The target was acyl carrier protein AcpXL from Alphaproteobacteria.

Target sequence: MTNTFDKVADIIAETSEIERDTITPESHTIDDLGIDSLDFLDIVFAIDKEFGIKIPLEKWTQEVNDGKATTEEYFVMKNLCAKIDELVAAKAR

Starting nanobody, numbered sequentially along the chain: QVQLQESGGGLVQAGGSLRLSCAASGRGVRGMVLGWYRQAPGKEREFVATINLTQLTNYADSVKGRFTISRDNAKNTVYLQMNSLKPEDTAVYYCAAYDSSRRGYSPENVDGVDYWGQGTQVTVSS

Folding the sequences together gives this model.
């Protein structure tokens, strides 16, 4: 059974130059992996399709910019996957 | 090759406001982090503010709350709105661009910048 982390990590590796085996639950997608913003948008789109959700990237970014959240809360792999799981659960209601 | 062209510098009284613009062009610039750095006479160039394609911003502590960076992705243009200006804000302001794909990058590390503009002078009089 493929979990959320494995699916997201596979998408990142398929969509960017990042090697699959370098991606860990602790990886910061921006600070550690260095995903450029164009690839990042493509990755978000692919995640939306894979999970049947809509990642509210503009809202997350605004919250970080306003100091209401840290980048780690949204963009470290384990936290990103937790947010995806929340969005999937919310959509199922 | 990326080209950066600053404009909007000038002389302003303390407490005043000024808006800088930087037009960015060239291959690959859309995905780069764009930002502003400044260099006062006799000092090292320092980070002021950055913004990426997804609108994620960073500010130096000395300007947070007074300066606002923004980015028009359709024009690849970045702006710096500077309010409540102080004489210590006097410097040459440089537009900058860098590729965030480098591991361990930090906006505070000036050596990580890939492209610089020619600079625009901001002078804040007492």
């Amino acid at each position: 059974m493929t979990n959320t982390f494995d699916k997201v990590a596979d998408i990142i590796a398929e969509t960017s130059e990042i090697e699959r085996d370098t991606i860990t639950p602790e990886s910061h997608t921006i600070d550690d992996l260095g995903i450029d913003s164009l690839d990042f948008l493509d990755i978000v789109f692919a995640i939306d399709k894979e999970f049947g959700i809509k990642i509210p990237l503009e809202k997350w970014t605004q919250e970080v910019n306003d100091g209401k959240a840290t980048t780690e809360e949204y963009f470290v792999m384990k936290n990103l996957c937790a947010k995806i799981d929340e969005l999937v659960a919310a959509k199922a209601r | 090759q990326v080209q950066l062209q600053e404009s909007g510098g000038g002389l302003v009284q303390a407490g005043g406001s000024l808006r800088l613009s930087c037009a960015a062009s060239g291959r690959g610039v859309r995905g780069m982090v764009l930002g502003w750095y400044r260099q006062a006479p006799g000092k090292e160039r320092e980070f002021v503010a950055t913004i990426n394609l997804t609108q994620l911003t960073n500010y130096a502590d000395s300007v947070k709350g007074r300066f606002t960076i923004s980015r028009d992705n359709a024009k690849n243009t970045v702006y710096l709105q500077m309010n409540s200006l102080k004489p210590e804000d006097t410097a040459v302001y440089y537009c900058a661009a860098y590729d965030s794909s480098r591991r361990g990058y930090s906006p505070e590390n000036v050596d990580g910048v890939d492209y610089w503009g020619q600079g625009t002078q901001v002078t804040v009089s007492s």

All structures and binding outcomes described here were computed rather than measured.

The first round, Asn52→Phe in CDR2, was disfavored by the calculation, and the starting design remained the baseline. Asn52 had only grazed the target's Ser37, and the phenylalanine variant could not be placed reliably on the target. The site may have been poorly suited to a bulky aromatic ring.

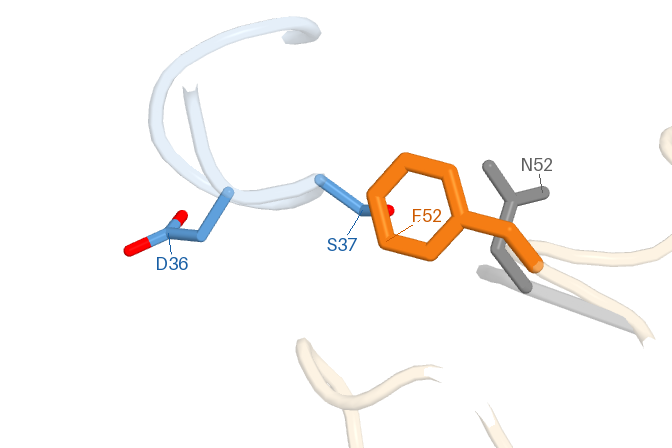
Asn52→Phe laid onto the earlier design's pose, with the old side chain in gray, the new one in orange and target residues Asp36 and Ser37 in blue. The close-ups each come from a single predicted structure, whose polar contacts are dashed; some don't hold up in repeat predictions, and the text doesn't count them.

Leu53→Tyr, also in CDR2, was strongly favored and became the baseline. Leucine had packed against the target's helical residues Ser37, Leu38 and Leu41. Tyrosine kept the contacts with both leucines and made a backbone hydrogen bond to Ser37, while the binder's Asn52 settled against that same serine. The larger ring probably seated the loop better against this partly hydrophobic stretch of helix.

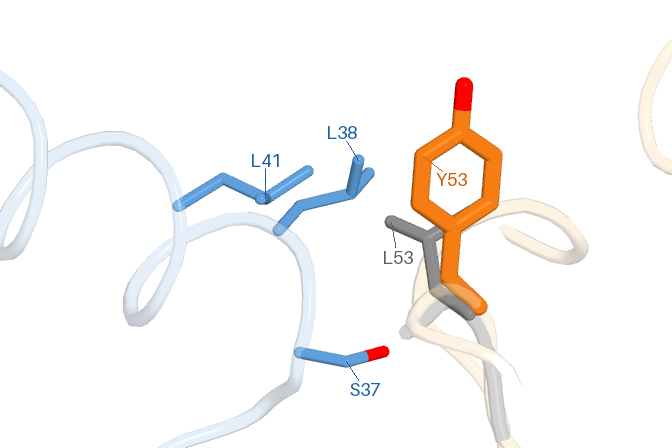
Leu53→Tyr with target residues Ser37, Leu38 and Leu41.

Gln55→Ser in CDR2 was predicted to be highly damaging and was dropped. Gln55 had made a backbone hydrogen bond to the target's Asn65, whereas the serine variant had no dependable binding geometry. Serine offers the same backbone groups, so that contact did not explain the size of the loss.

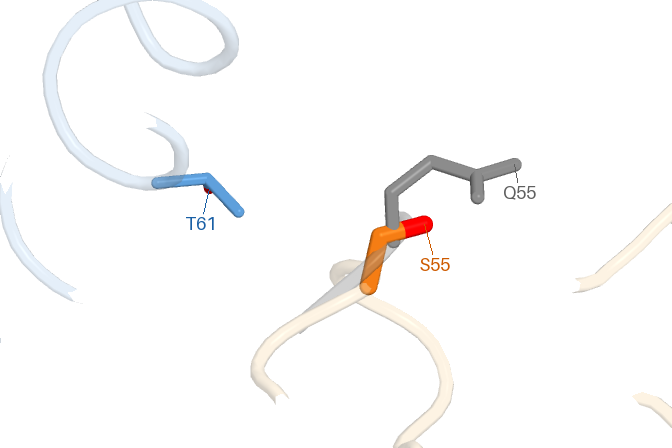
Gln55→Ser beside the target's Thr61.

In CDR3, Arg103→Lys was predicted to be tolerated, with essentially no change, and the baseline kept arginine. Arg103 had brushed the target's Thr22, Asp32 and Leu33, and lysine packed more closely against the latter two. A close approach between two negative charges, the binder's Asp99 and the target's Asp36, also disappeared. These changes added up to no net advantage.

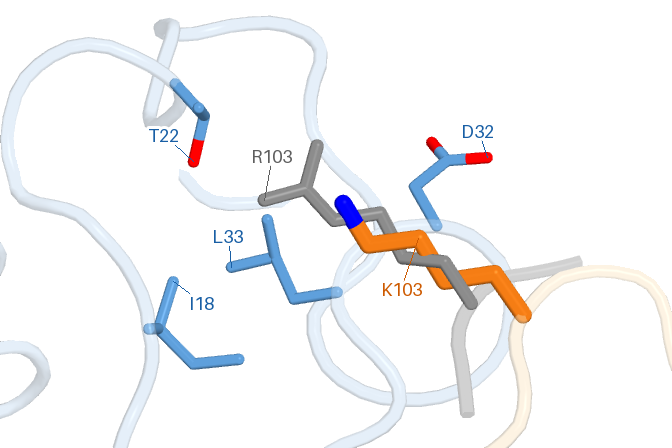
Arg103→Lys with target residues Ile18, Thr22, Asp32 and Leu33.

The next round combined Ser101→Arg/Arg103→Asn in CDR3. The calculation favored the pair, and both substitutions were carried forward. Ser101 had shared a backbone-to-backbone hydrogen bond with the target's Gly34. Arg101 instead lay against the target's Asp36 and formed a salt bridge with it, while Asn103 gave up the light contacts of Arg103 and found no lasting partner. A positive charge probably suited this acidic target loop, but the round alone could not apportion the gain between the two substitutions.

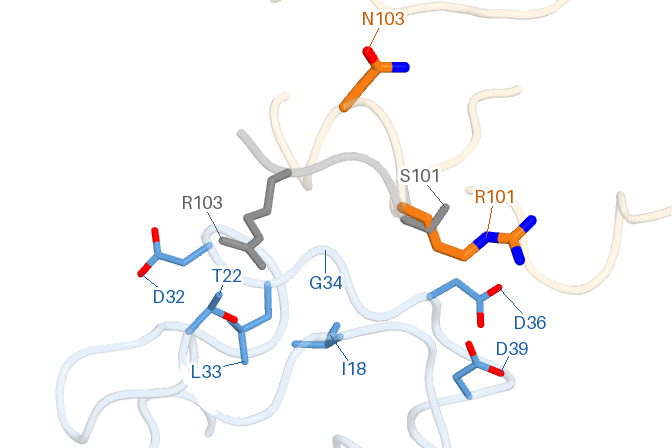
Ser101→Arg/Arg103→Asn with target residues including Asp32, Leu33, Gly34, Asp36 and Asp39.

Gln55→Arg was disfavored relative to this new baseline and was not kept. Arginine preserved the backbone hydrogen bond to the target's Asn65, but the neighboring binder residue, Thr54, lost its packing against the target's Leu57. The longer, charged side chain gained no contact of its own and may have shifted CDR2.

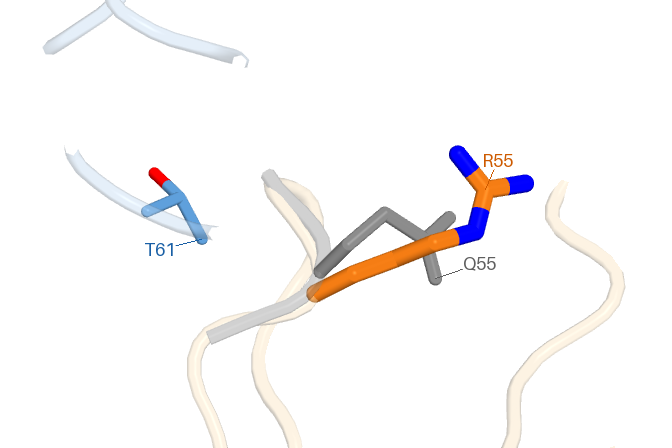
Gln55→Arg near the target's Thr61.

Leu56→Lys in CDR2 was strongly disfavored by the calculation, so leucine stayed. Leu56 had rested against the target's Thr61, Val64 and Thr71, and with lysine no convincing complex emerged. Those target side chains all present methyl groups, and covering them with a charged residue probably carried a cost in lost hydration that nothing repaid.

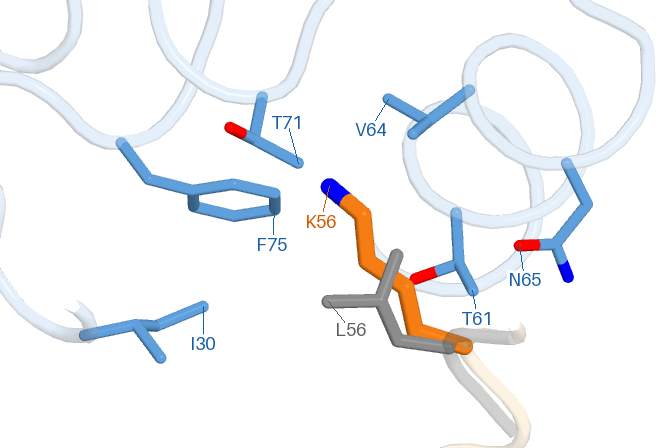
Leu56→Lys laid onto the earlier design's pose, with target residues including Ile30, Thr61, Val64, Thr71 and Phe75.

At the same position, Leu56→Phe was predicted to be damaging and was set aside. Phenylalanine reached the same target residues as leucine, Thr61, Val64 and Thr71, but the binder's Thr54 again lost contact with the target's Leu57. Hydrophobic character seemed to preserve the local packing, while the larger ring may have displaced the adjoining part of the loop.

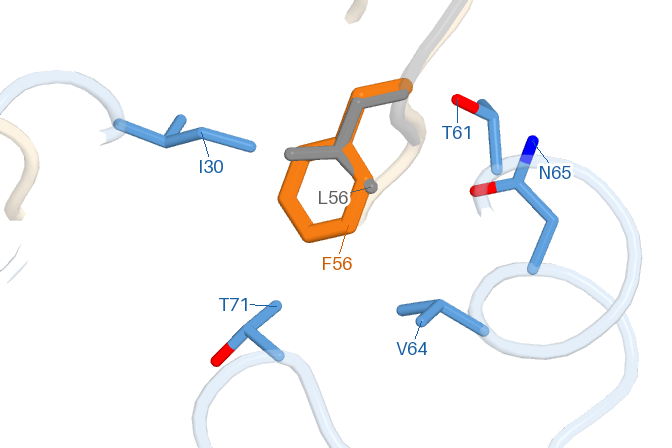
Leu56→Phe with target residues Ile30, Thr61, Val64, Asn65 and Thr71.

For Thr54→Asp in CDR2, the predicted damage was large, and threonine was retained. Thr54 had lain against Leu41 and Leu57, both in helices of the target, whereas the aspartate variant settled into no reliable arrangement. Aspartate replaces a methyl and a hydroxyl with a carboxylate, and two leucines could offer that charge no partner, which was a likely source of the penalty.

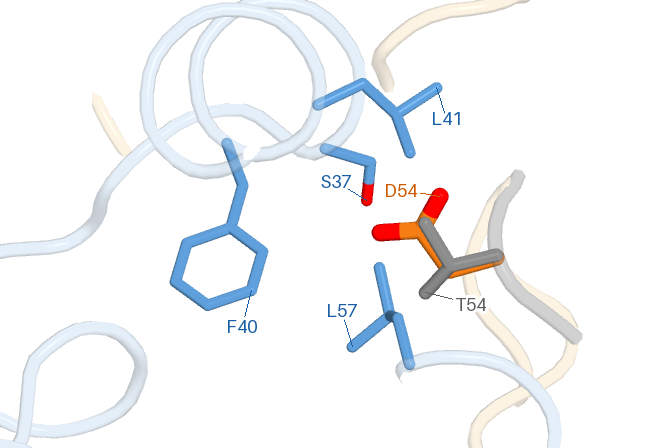
Thr54→Asp with target residues Ser37, Phe40, Leu41 and Leu57.

Arg30→Leu in CDR1 was strongly disfavored, leaving the baseline unchanged. The binder's Arg30 had made only glancing contact with the target's Leu38, yet the leucine variant could not be positioned with confidence. So slight a contact did not account for the result.

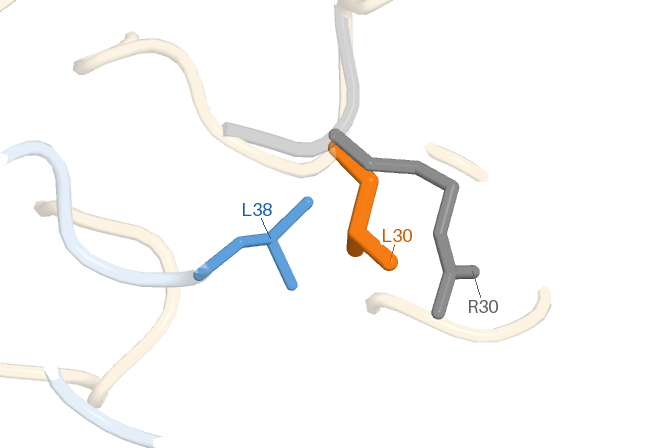
Arg30→Leu laid onto the earlier design's pose, beside the target's Leu38.

The following round tried Leu56→Val, which the calculation heavily disfavored, and the baseline stood. Leucine's packing against the target's Thr61, Val64 and Thr71 gave way to an uncertain placement of the nanobody. Valine is also hydrophobic, but it is one carbon shorter and branches next to the backbone, so it may have fallen short of this surface or constrained the loop.

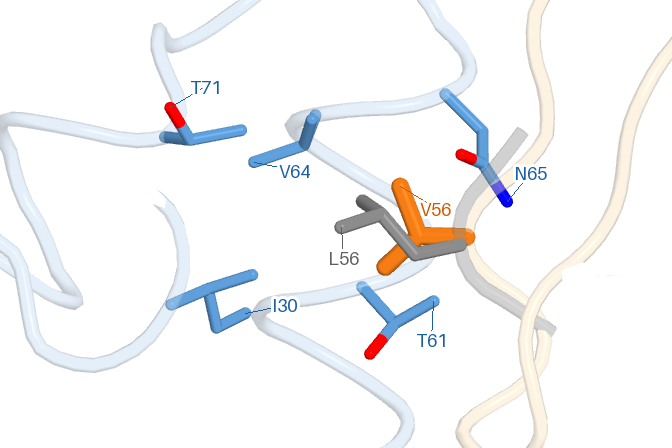
Leu56→Val with target residues Ile30, Thr61, Val64, Asn65 and Thr71.

Gly104→Ala in CDR3 was predicted to be advantageous and joined the baseline. Glycine had only skimmed the target's Ile30 and Asp31, while alanine packed against Asp32 in the same loop. Contacts also changed in the binder's CDR2: Asn52 gained a hydrogen bond to the target's Asp31, Tyr53 added packing against Ser37, and Leu56 exchanged its contact with Thr71 for one with Phe75. The added methyl may have filled a small gap, and alanine's more restricted backbone may have steadied CDR3.

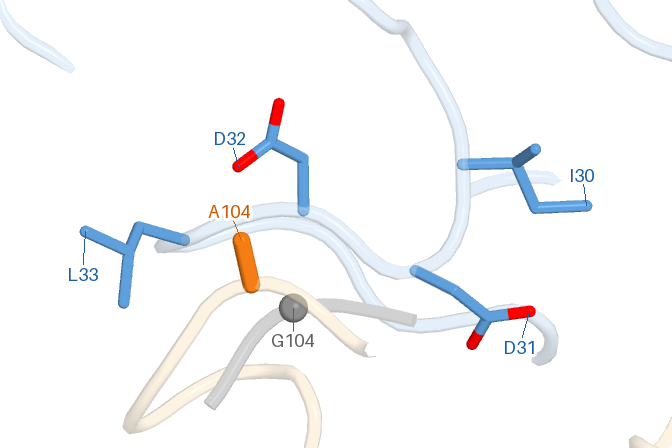
Gly104→Ala with target residues Ile30, Asp31, Asp32 and Leu33.

Leu56→Ile was predicted to be severely damaging and was discarded. In the baseline, Leu56 now touched the target's Ile30, Thr61, Val64 and Phe75, but its isomer yielded no trustworthy complex. Since the two residues match in size, shape was the likelier cause. Isoleucine shares valine's branch at the beta carbon, and the two results together suggested that this position accommodated such branching poorly.

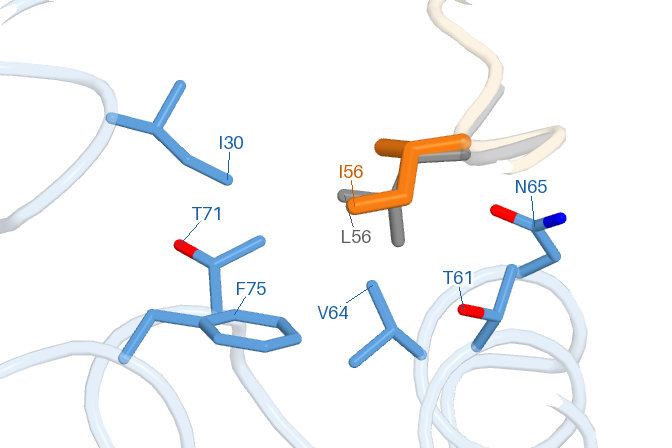
Leu56→Ile with target residues including Ile30, Thr61, Val64, Thr71 and Phe75.

Arg101→Ser, a return to the starting residue in CDR3, was strongly disfavored, so arginine remained. Arg101 had packed against the target's Gly34 and Asp36, although the earlier salt bridge was not seen in this baseline. Serine recovered its backbone-to-backbone hydrogen bond with Gly34, but the three CDR2 contacts that had arrived with Ala104 were lost. The binder's Thr54 and Leu56 returned to the target's Leu41 and Thr71, respectively. Because Asn103 stayed in place, this round showed that Arg101 mattered in its own right, perhaps by holding CDR3 against the acidic loop.

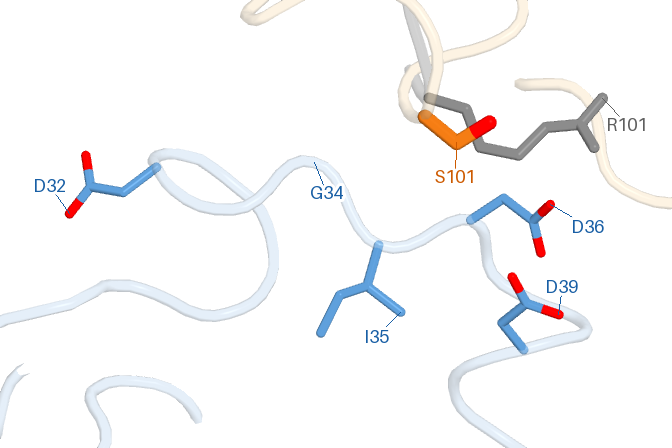
Arg101→Ser with target residues Asp32, Gly34, Ile35, Asp36 and Asp39.

Thr54→Ala was predicted to do substantial damage and was not carried forward. Threonine by this stage rested against the target's Ser37, and the alanine variant had no well-defined position on the target. With both aspartate and alanine disfavored, charge could not be the whole explanation at this site. Threonine's branched shape or its hydroxyl may have helped CDR2 fit.

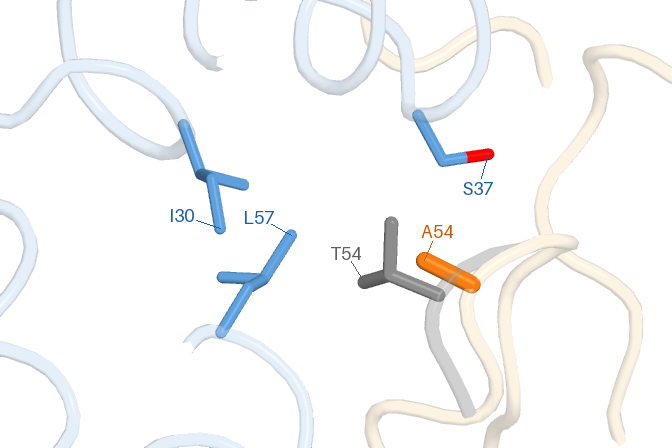
Thr54→Ala with target residues Ile30, Ser37 and Leu57.

The pair Gln55→Tyr/Asn103→Asp was disfavored by a wide margin, and neither substitution was kept. Gln55 had held its backbone hydrogen bond to the target's Asn65, Asn103 had lacked any persistent contact, and the double variant could not be reliably placed. Earlier losses at position 55 made tyrosine a plausible cause, but a new negative charge near the target's acidic loop could also have contributed, and the two were not separated.

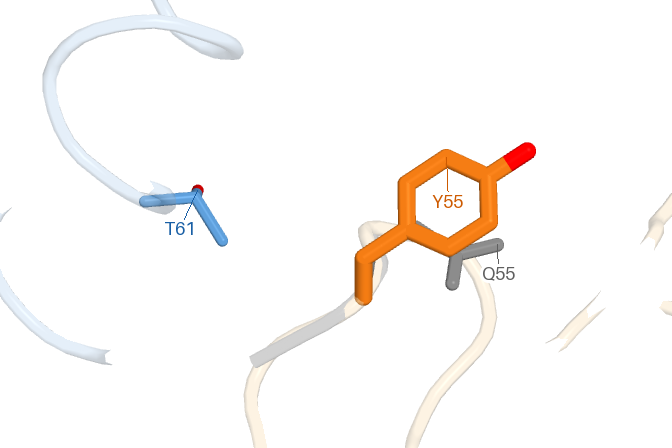
Gln55→Tyr beside the target's Thr61.

Asn52→Tyr was predicted to be very damaging, and the baseline kept asparagine. Asn52 had hydrogen-bonded to the target's Asp31 and packed against Ser37. Tyrosine still bonded to Asp31 but lay against Ile30 instead. The binder's Tyr53 and Thr54 both lost their packing against Ser37, Thr54 moved onto the target's Leu41, and Leu56 traded Phe75 for Thr71. A new backbone-to-backbone hydrogen bond between the binder's Gly31 and the target's Ser37 did not compensate. As with phenylalanine, the ring was probably too large to leave CDR2 seated as before.

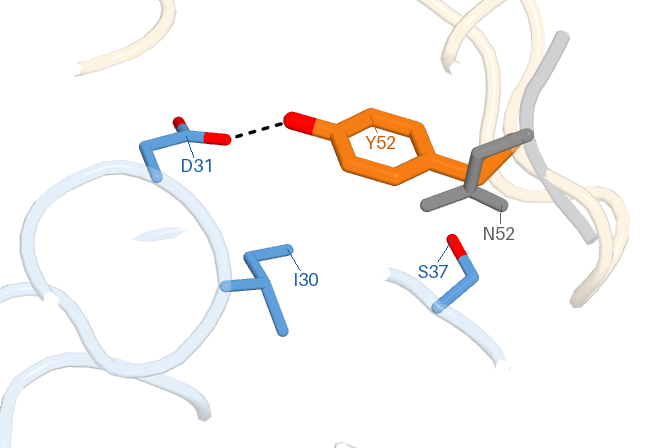
Asn52→Tyr with target residues Ile30, Asp31 and Ser37.

The best design of the series carried Leu53→Tyr/Ser101→Arg/Arg103→Asn/Gly104→Ala. The calculation strongly favored it over the starting nanobody, and its interface was predicted with confidence.

Final sequence: QVQLQESGGGLVQAGGSLRLSCAASGRGVRGMVLGWYRQAPGKEREFVATINYTQLTNYADSVKGRFTISRDNAKNTVYLQMNSLKPEDTAVYYCAAYDSRRNAYSPENVDGVDYWGQGTQVTVSS

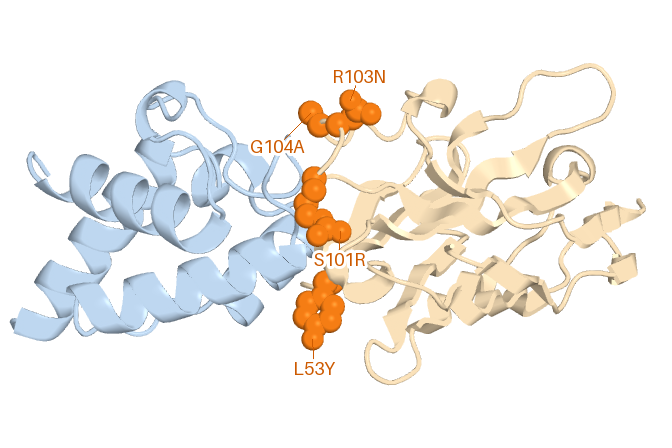
The whole final complex, with the target in pale blue, the binder in pale orange and the side chains that differ from the start as orange spheres.

Overall, the predictions favored a binder that set CDR2 against the target's helices and CDR3 against the acidic loop from Asp31 to Asp36. In CDR2 they preferred a compact, polar asparagine at position 52, tyrosine at 53 over the target's Ser37, Leu38 and Leu41, threonine at 54, and leucine at 56 against Ile30, Thr61, Val64 and Phe75. The binder's Gln55 and Thr57 supplied hydrogen bonds to the target's Asn65. In CDR3 they favored a long, positive arginine at 101 beside the target's Asp36 and a small alanine at 104 against Asp32. The binder's Val33, Ser100 and Tyr105 all engaged the target's Asp31, though none was varied.

The predictions argued against aromatic rings at 52, aspartate or alanine at 54, and a charged, bulkier or beta-branched residue at 56. They also favored keeping the binder's Arg30 and Gln55, whose replacements cost more than their modest contacts suggested.